The target was a putative DNA-binding transcriptional regulator from Flavobacteriales, or possibly one domain of it.

Target: MAKKGRLSKDELLEKQELAKLIYLTEDITQKELSERTGVTEKTISKWIEEEGWAKLKRNIPLTRDELLSSWYDELAELKEFIKKKPVGQRFADFKEAQLRRSLLKDIAVLEHDSGIPGTVDVMTAFVKFIRRSDLQNAKEISHLADAFIKYKIRG

Starting binder: SRRRRRRLREEAEYLKAVVKFFASLEEDAEEALENGEQDEEELEEYLAEVRAPKTYYRNRLRAVVDEL

The two are predicted to dock like this:
Amino acid sequence: MAKKGRLSKDELLEKQELAKLIYLTEDITQKELSERTGVTEKTISKWIEEEGWAKLKRNIPLTRDELLSSWYDELAELKEFIKKKPVGQRFADFKEAQLRRSLLKDIAVLEHDSGIPGTVDVMTAFVKFIRRSDLQNAKEISHLADAFIKYKIRG
Amino acid sequence: SRRRRRRLREEAEYLKAVVKFFASLEEDAEEALENGEQDEEELEEYLAEVRAPKTYYRNRLRAVVDEL
Repeated sequence: MAKKGRLSKDELLEKQELAKLIYLTEDITQKELSERTGVTEKTISKWIEEEGWAKLKRNIPLTRDELLSSWYDELAELKEFIKKKPVGQRFADFKEAQLRRSLLKDIAVLEHDSGIPGTVDVMTAFVKFIRRSDLQNAKEISHLADAFIKYKIRG
Repeated sequence: SRRRRRRLREEAEYLKAVVKFFASLEEDAEEALENGEQDEEELEEYLAEVRAPKTYYRNRLRAVVDEL
């Protein structure tokens, strides 16, 4: 039984999905991505351009960041407006308190929707599994996690 | 500046996740100790090793929030 053609196409599609995942989740050069996937740099560059991976990588963080920044700017403006009220009256009125509450609620929803809470839950479950199976490995993983976090904060 | 405040807010969000991660590991280890799941001395060492980064990042988070 011959399974030619479709297997080669399927294998290329798998490499494309792997390359996309790595590109979107890591700070990686096209050369490094080519080496890890076994796909030429020319093909990687073609996929990034034609499939819009650079735009996808930028737009989600930028769009979210722009919206959050806008809401934080509104809060800052409201804070300054309240501060400029006459002494003894420097507190939010009913409408201002409602606006503040609404902005804080919107910020909380969007920050929660970032996927970070779900990622933390998955990683926590992974380390809990390791602890139960091999406590020494859990110790080593916790040290590596701390080192990685410090590296990310510095760089 | 607006650029600096954006970076601070992004750092705060990241640090909140980091604190939650280590706090969850701390809670898990405390429960394991209470339940006698593994060697007590080794669990105490693990607990200390997750508490230290939790405290460090919590203090870092407080400093970042204070600058906002």

The site was almost entirely helical. The binder's two helices and connecting loop covered a largely nonpolar patch, including target Met123, Val127 and Ile149, bordered by target Arg131, Lys139 and Asp146. All structures and outcomes here were computational predictions, and none was measured experimentally. Every swap was made in the binder, and the starting design served as the first lead.

## Round 1

With Glu11→Met, Glu42→Tyr and Leu43→Trp, the design ranked far worse. It could no longer be placed reliably on the target. Leu43, in the second helix, had rested against target Leu135, while both glutamates were peripheral. The new rings may have crowded that area.

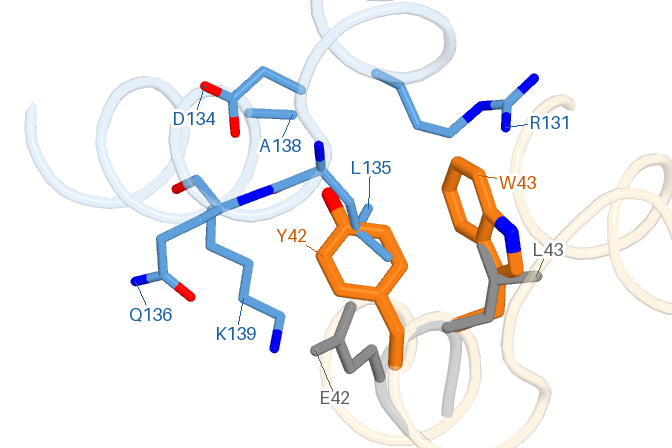
Glu42→Tyr and Leu43→Trp overlaid on the earlier pose near target Leu135 and Lys139, with old side chains gray, new ones orange and target residues blue. Dashes in these pictures mark polar contacts in a single prediction; some don't hold up in repeat predictions, and the text doesn't count them.

## Round 2

The modelled interface deteriorated after Glu11→Asp and Phe21→Val. Phe21, in the first helix, had covered target Met123, Thr124 and Val127, whereas valine reached only Val120, probably leaving the patch underfilled. Asp11 made no lasting contact.

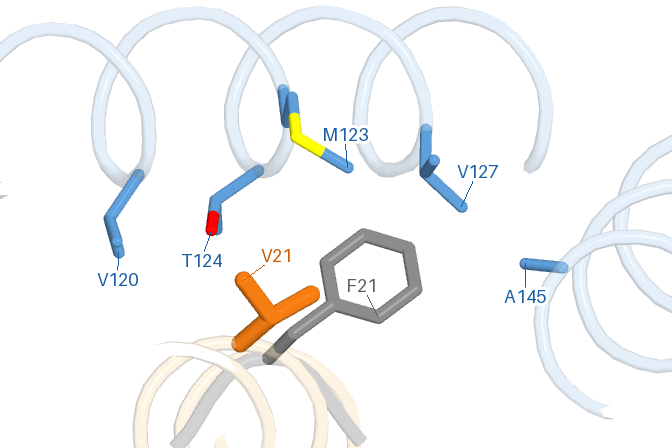
Phe21→Val beside target Val120, Met123 and Val127.

## Round 3

Arg5→Lys, Phe21→Gln and Gln38→Thr ranked far worse. No dependable pose emerged. Arg5 had paired with target Asp73, and loop residue Gln38 had hydrogen-bonded to target Arg131. Polar glutamine was also a doubtful substitute for Phe21 on a greasy surface.

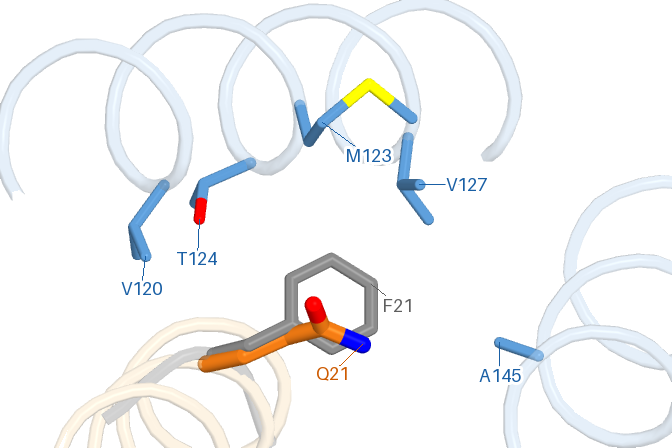
Phe21→Gln overlaid on the earlier pose near target Met123 and Val127.

## Round 4

Arg6→Asn and Glu10→Phe left the ranking essentially unchanged. The binder shifted, with Asn6 hydrogen-bonding to target Asp106. Phe10 lay against target Trp71, Asp106 and Val109, replacing an acid that had sat near target Asp65. The new contacts brought no net benefit, and neither swap was kept.

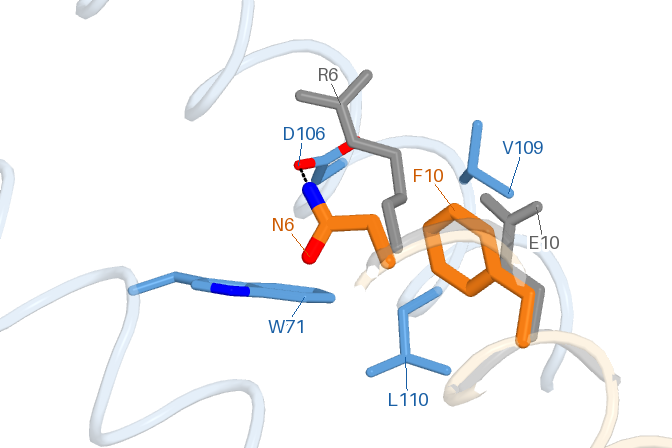
Glu10→Phe and Arg6→Asn near target Trp71, Asp106 and Val109, with the old binder overlaid on the new pose.

## Round 5

Glu10→Tyr with Leu43→Tyr ranked far worse. The binder's placement became uncertain. Since position 10 had tolerated a ring, the likelier cause was the bulky residue at 43, facing target Leu135.

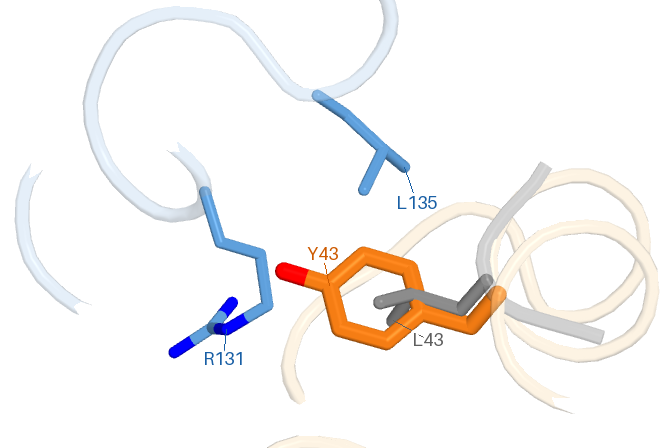
Leu43→Tyr overlaid on the earlier pose near target Arg131 and Leu135.

## Round 6

The modelled interface deteriorated sharply with Arg5→Gln, Leu43→Tyr and Tyr46→Ile. Again no reliable pose was found. Besides adding bulk at 43, the swaps removed the charge that paired with target Asp73 and the ring that spanned target Arg131, Leu135, Ala138 and Lys139.

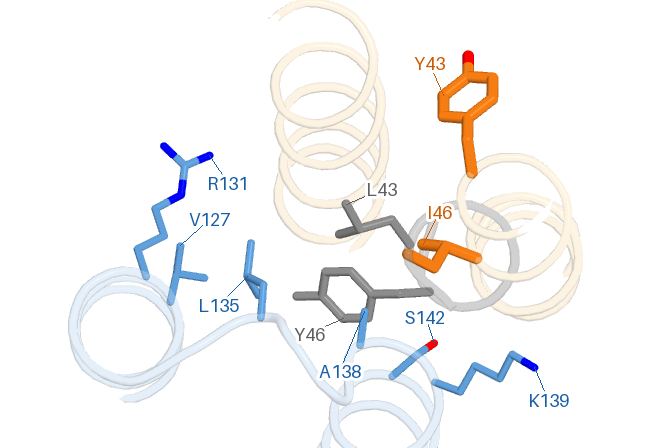
Tyr46→Ile and Leu43→Tyr beside target Arg131, Leu135 and Lys139.

## Round 7

Glu10→Gln, Glu13→Asp and Ala32→Glu ranked worse. Positions 10 and 13 no longer sat close to target Asp65 and Glu111, which should have eased repulsion. However, Glu32 settled against target Arg131, and binder Glu37 lost its salt bridge there, suggesting a disturbed polar network.

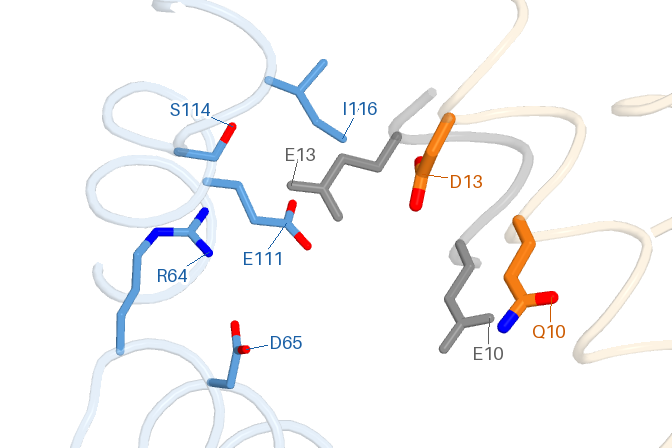
Glu10→Gln and Glu13→Asp near target Asp65 and Glu111.

## Round 8

After Arg2→Trp and Glu37→Lys, the design ranked about the same. Their salt bridges, to target Asp73 and Arg131 respectively, disappeared without replacement, so both seemed dispensable. The current lead was retained.

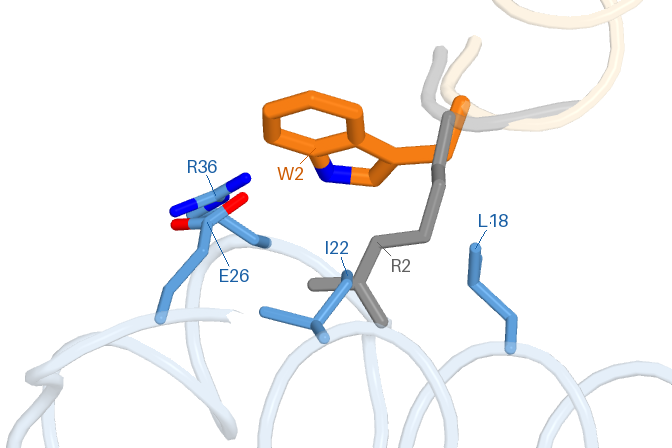
Arg2→Trp near target Leu18, Ile22, Glu26 and Arg36, with the old binder overlaid on the new pose.

## Round 9

Ala32→Leu and Gln38→Pro ranked worse. Leu32 leaned on target Arg131, but proline, lacking a side-chain amide, preserved none of Gln38's hydrogen bonds to that arginine or its contact with target Leu135.

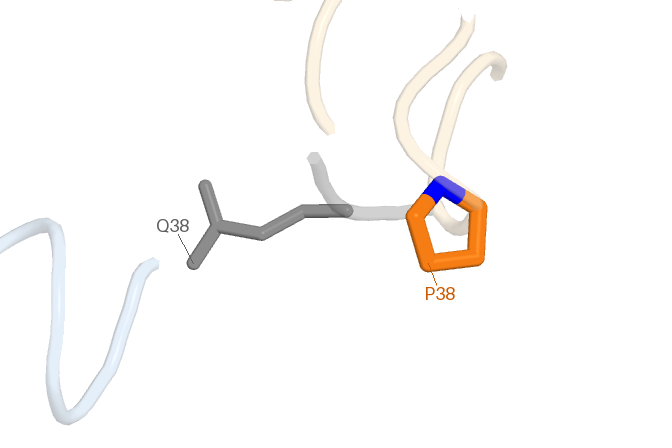
Gln38→Pro, with the old binder overlaid on the new pose and no target residue near enough to draw.

## Round 10

Lys16→Glu and Tyr46→Arg produced a design that ranked far worse. Its pose was unresolved. Lys16 had made no persistent contact, which pointed to position 46, where a positive charge replaced the ring between target Arg131 and Lys139.

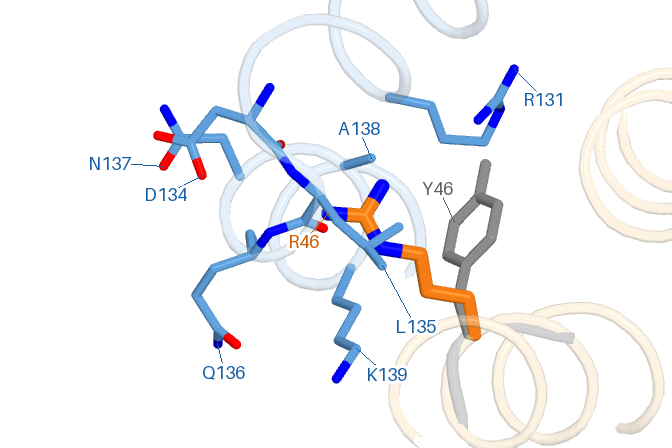
Tyr46→Arg overlaid on the earlier pose near target Arg131, Leu135 and Lys139.

## Round 11

Val18→Ala and Arg58→Gln improved the modelled interface. Ala18 still touched target Ile149, and position 58 stayed clear of the target. Binder Glu11 and Leu15 now met target Ile153, and binder Lys20 paired with target Asp121, perhaps because the smaller alanine let the first helix settle closer. This became the current lead.

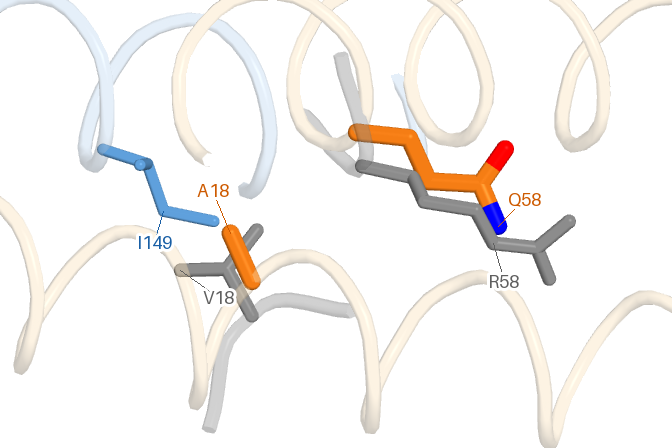
Val18→Ala and Arg58→Gln, shown with target Ile149.

## Round 12

Phe22→His with Gln38→Glu ranked worse. The pose shifted, and His22 traded packing against target Ala145 and Asp146 for a hydrogen bond to Asp146. Glu38 formed a salt bridge with target Arg131 but gave up glutamine's bonds to the backbone of Arg131 and Arg132, possibly because a carboxylate cannot donate hydrogen bonds.

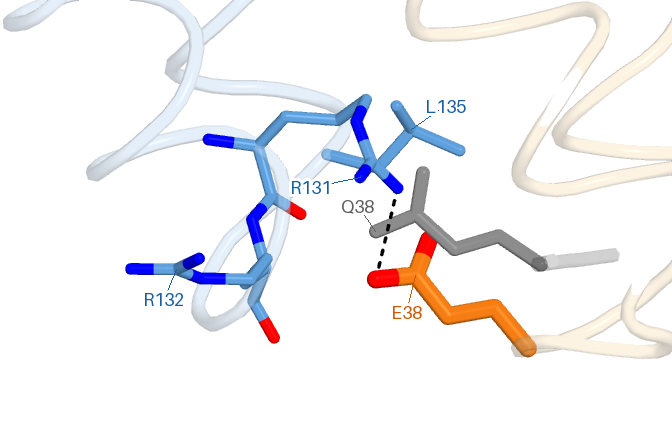
Gln38→Glu beside target Arg131, Arg132 and Leu135.

## Round 13

The modelled interface deteriorated greatly under Lys20→Asn, Ser24→Leu and Gln38→Met. Asn20 lost the salt bridge to target Asp121 and only grazed Val120. Leu24 met target Thr124, and Met38 lay along target Arg131 and Leu135, but this packing apparently could not replace the lost polar bonds.

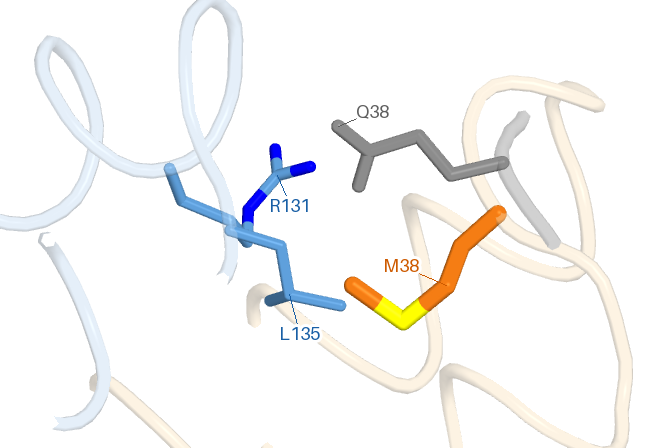
Gln38→Met near target Arg131 and Leu135, with the old binder overlaid on the new pose.

## Round 14

Phe22→Tyr and Leu43→Thr ranked better. Tyr22 kept a ring against target Asp146 and added a hydrogen bond to it, while binder Tyr14 also gained one there. Thr43 only brushed target Leu135, so close packing at 43 appeared unnecessary. Both swaps entered the current lead.

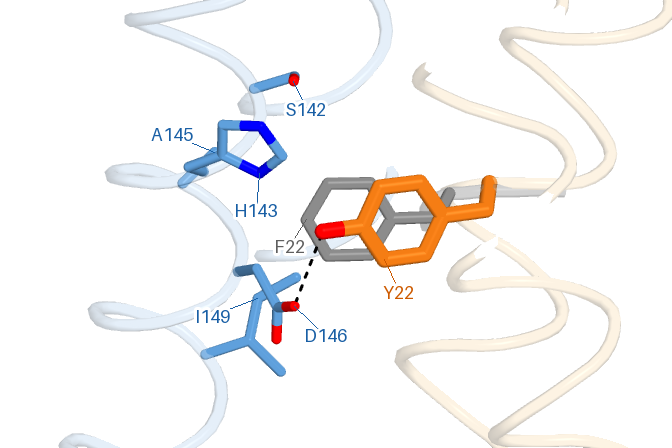
Phe22→Tyr beside target Ala145, Asp146 and Ile149.

## Round 15

With Phe21→Trp and Glu45→Arg, the design ranked far worse. No trustworthy pose remained. Phe21 had by now also reached target Ser142, Ala145 and Ile149, a snug setting that tryptophan may have overfilled. Arg45 reversed a charge that had paired with target Lys139.

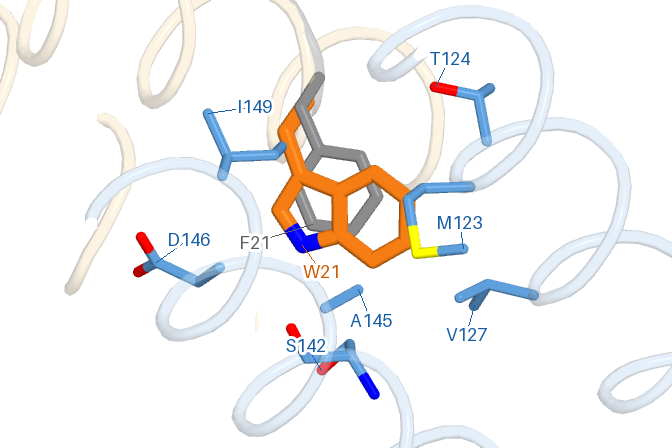
Phe21→Trp overlaid on the earlier pose near target Met123, Val127 and Ile149.

## Round 16

Tyr22→Thr and Leu25→Ala caused a steep deterioration of the modelled interface. Both shorter side chains fell out of contact, the first with target Asp146 and the second with Val127. Binder Tyr14 also lost its hydrogen bond to Asp146.

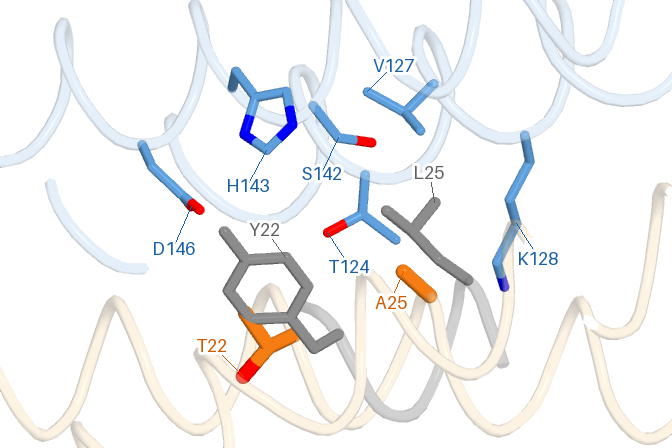
Tyr22→Thr and Leu25→Ala near target Val127 and Asp146.

## Round 17

Val19→Ile, Ser24→Gly and Tyr57→His ranked better. Ile19 stayed off the target, Gly24 skimmed target Thr124 and Lys128 as serine had, and His57 preserved the hydrogen bond to target Asp146. Binder Leu25 gained contact with Thr124, but other contacts lapsed, leaving the improvement largely unexplained. All three swaps were carried forward.

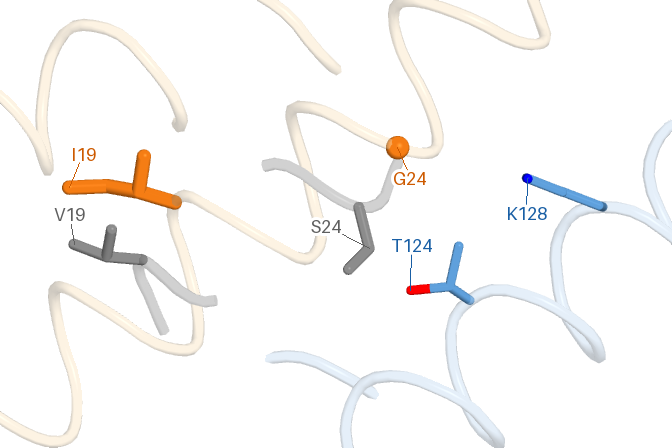
Ser24→Gly and Val19→Ile, shown with target Thr124 and Lys128.

## Round 18

Phe21→Asn and Thr43→Val ranked far worse. The binder adopted a different pose, in which Asn21 hydrogen-bonded to target Ser142 and Val43 made no regular contact. Thr43 had been marginal, so losing the phenylalanine's broad packing was the likelier cause.

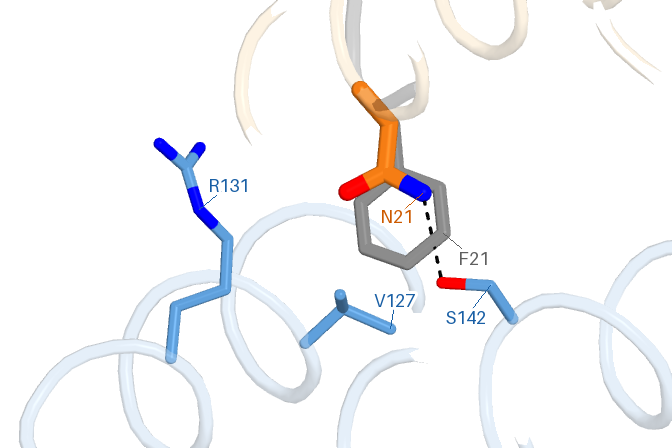
Phe21→Asn near target Val127, Arg131 and Ser142, with the old binder overlaid on the new pose.

## Round 19

Following Arg6→Leu and Asp28→Phe, the modelled interface deteriorated severely. Leu6 lost the salt bridge to target Asp65. Phe28 still lay against target Lys128 and Arg131 but could not form aspartate's salt bridge, and binder Glu37 lost its own to Arg131.

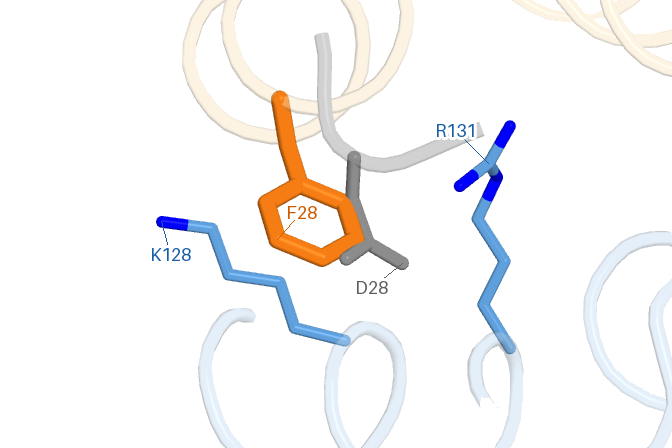
Asp28→Phe beside target Lys128 and Arg131.

## The best design and its interface

The round 17 design was the best overall, ranking far better than the start with a confidently predicted interface. It carried Val18→Ala, Val19→Ile, Phe22→Tyr, Ser24→Gly, Leu43→Thr, Tyr57→His and Arg58→Gln.

Final binder: SRRRRRRLREEAEYLKAAIKFYAGLEEDAEEALENGEQDEEETEEYLAEVRAPKTYHQNRLRAVVDEL

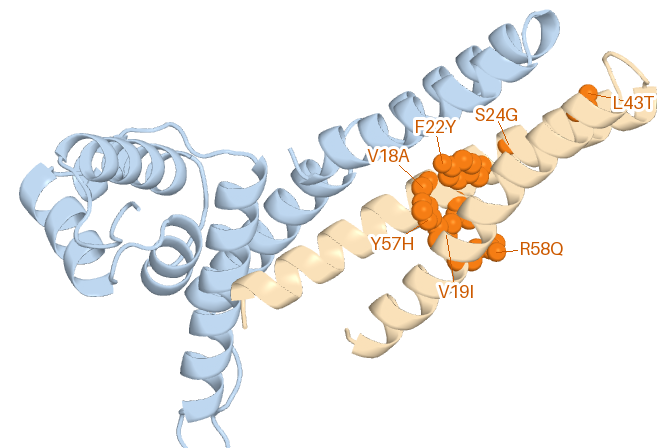
The final complex, with the target pale blue, the binder pale orange and side chains differing from the start as orange spheres.

Swaps always came in groups, so the roles of individual positions were inferred. The predictions favored phenylalanine at binder position 21, over target Met123, Val127, Ala145 and Ile149, with Leu25 alongside and Tyr46 across target Leu135 and Lys139. They favored hydrogen-bond donors around target Asp146, particularly the rings of binder Tyr14, Tyr22 and His57. At target Arg131 they favored an acid at binder position 28 and glutamine at 38, whereas the salt bridge from 37 seemed optional. Small residues suited binder positions 18, 24 and 43.

The predictions disfavored smaller, larger or polar replacements for Phe21, aromatic bulk at 43, loss of the ring at 22 or 46, and exchanging the polar network around target Arg131 for nonpolar packing.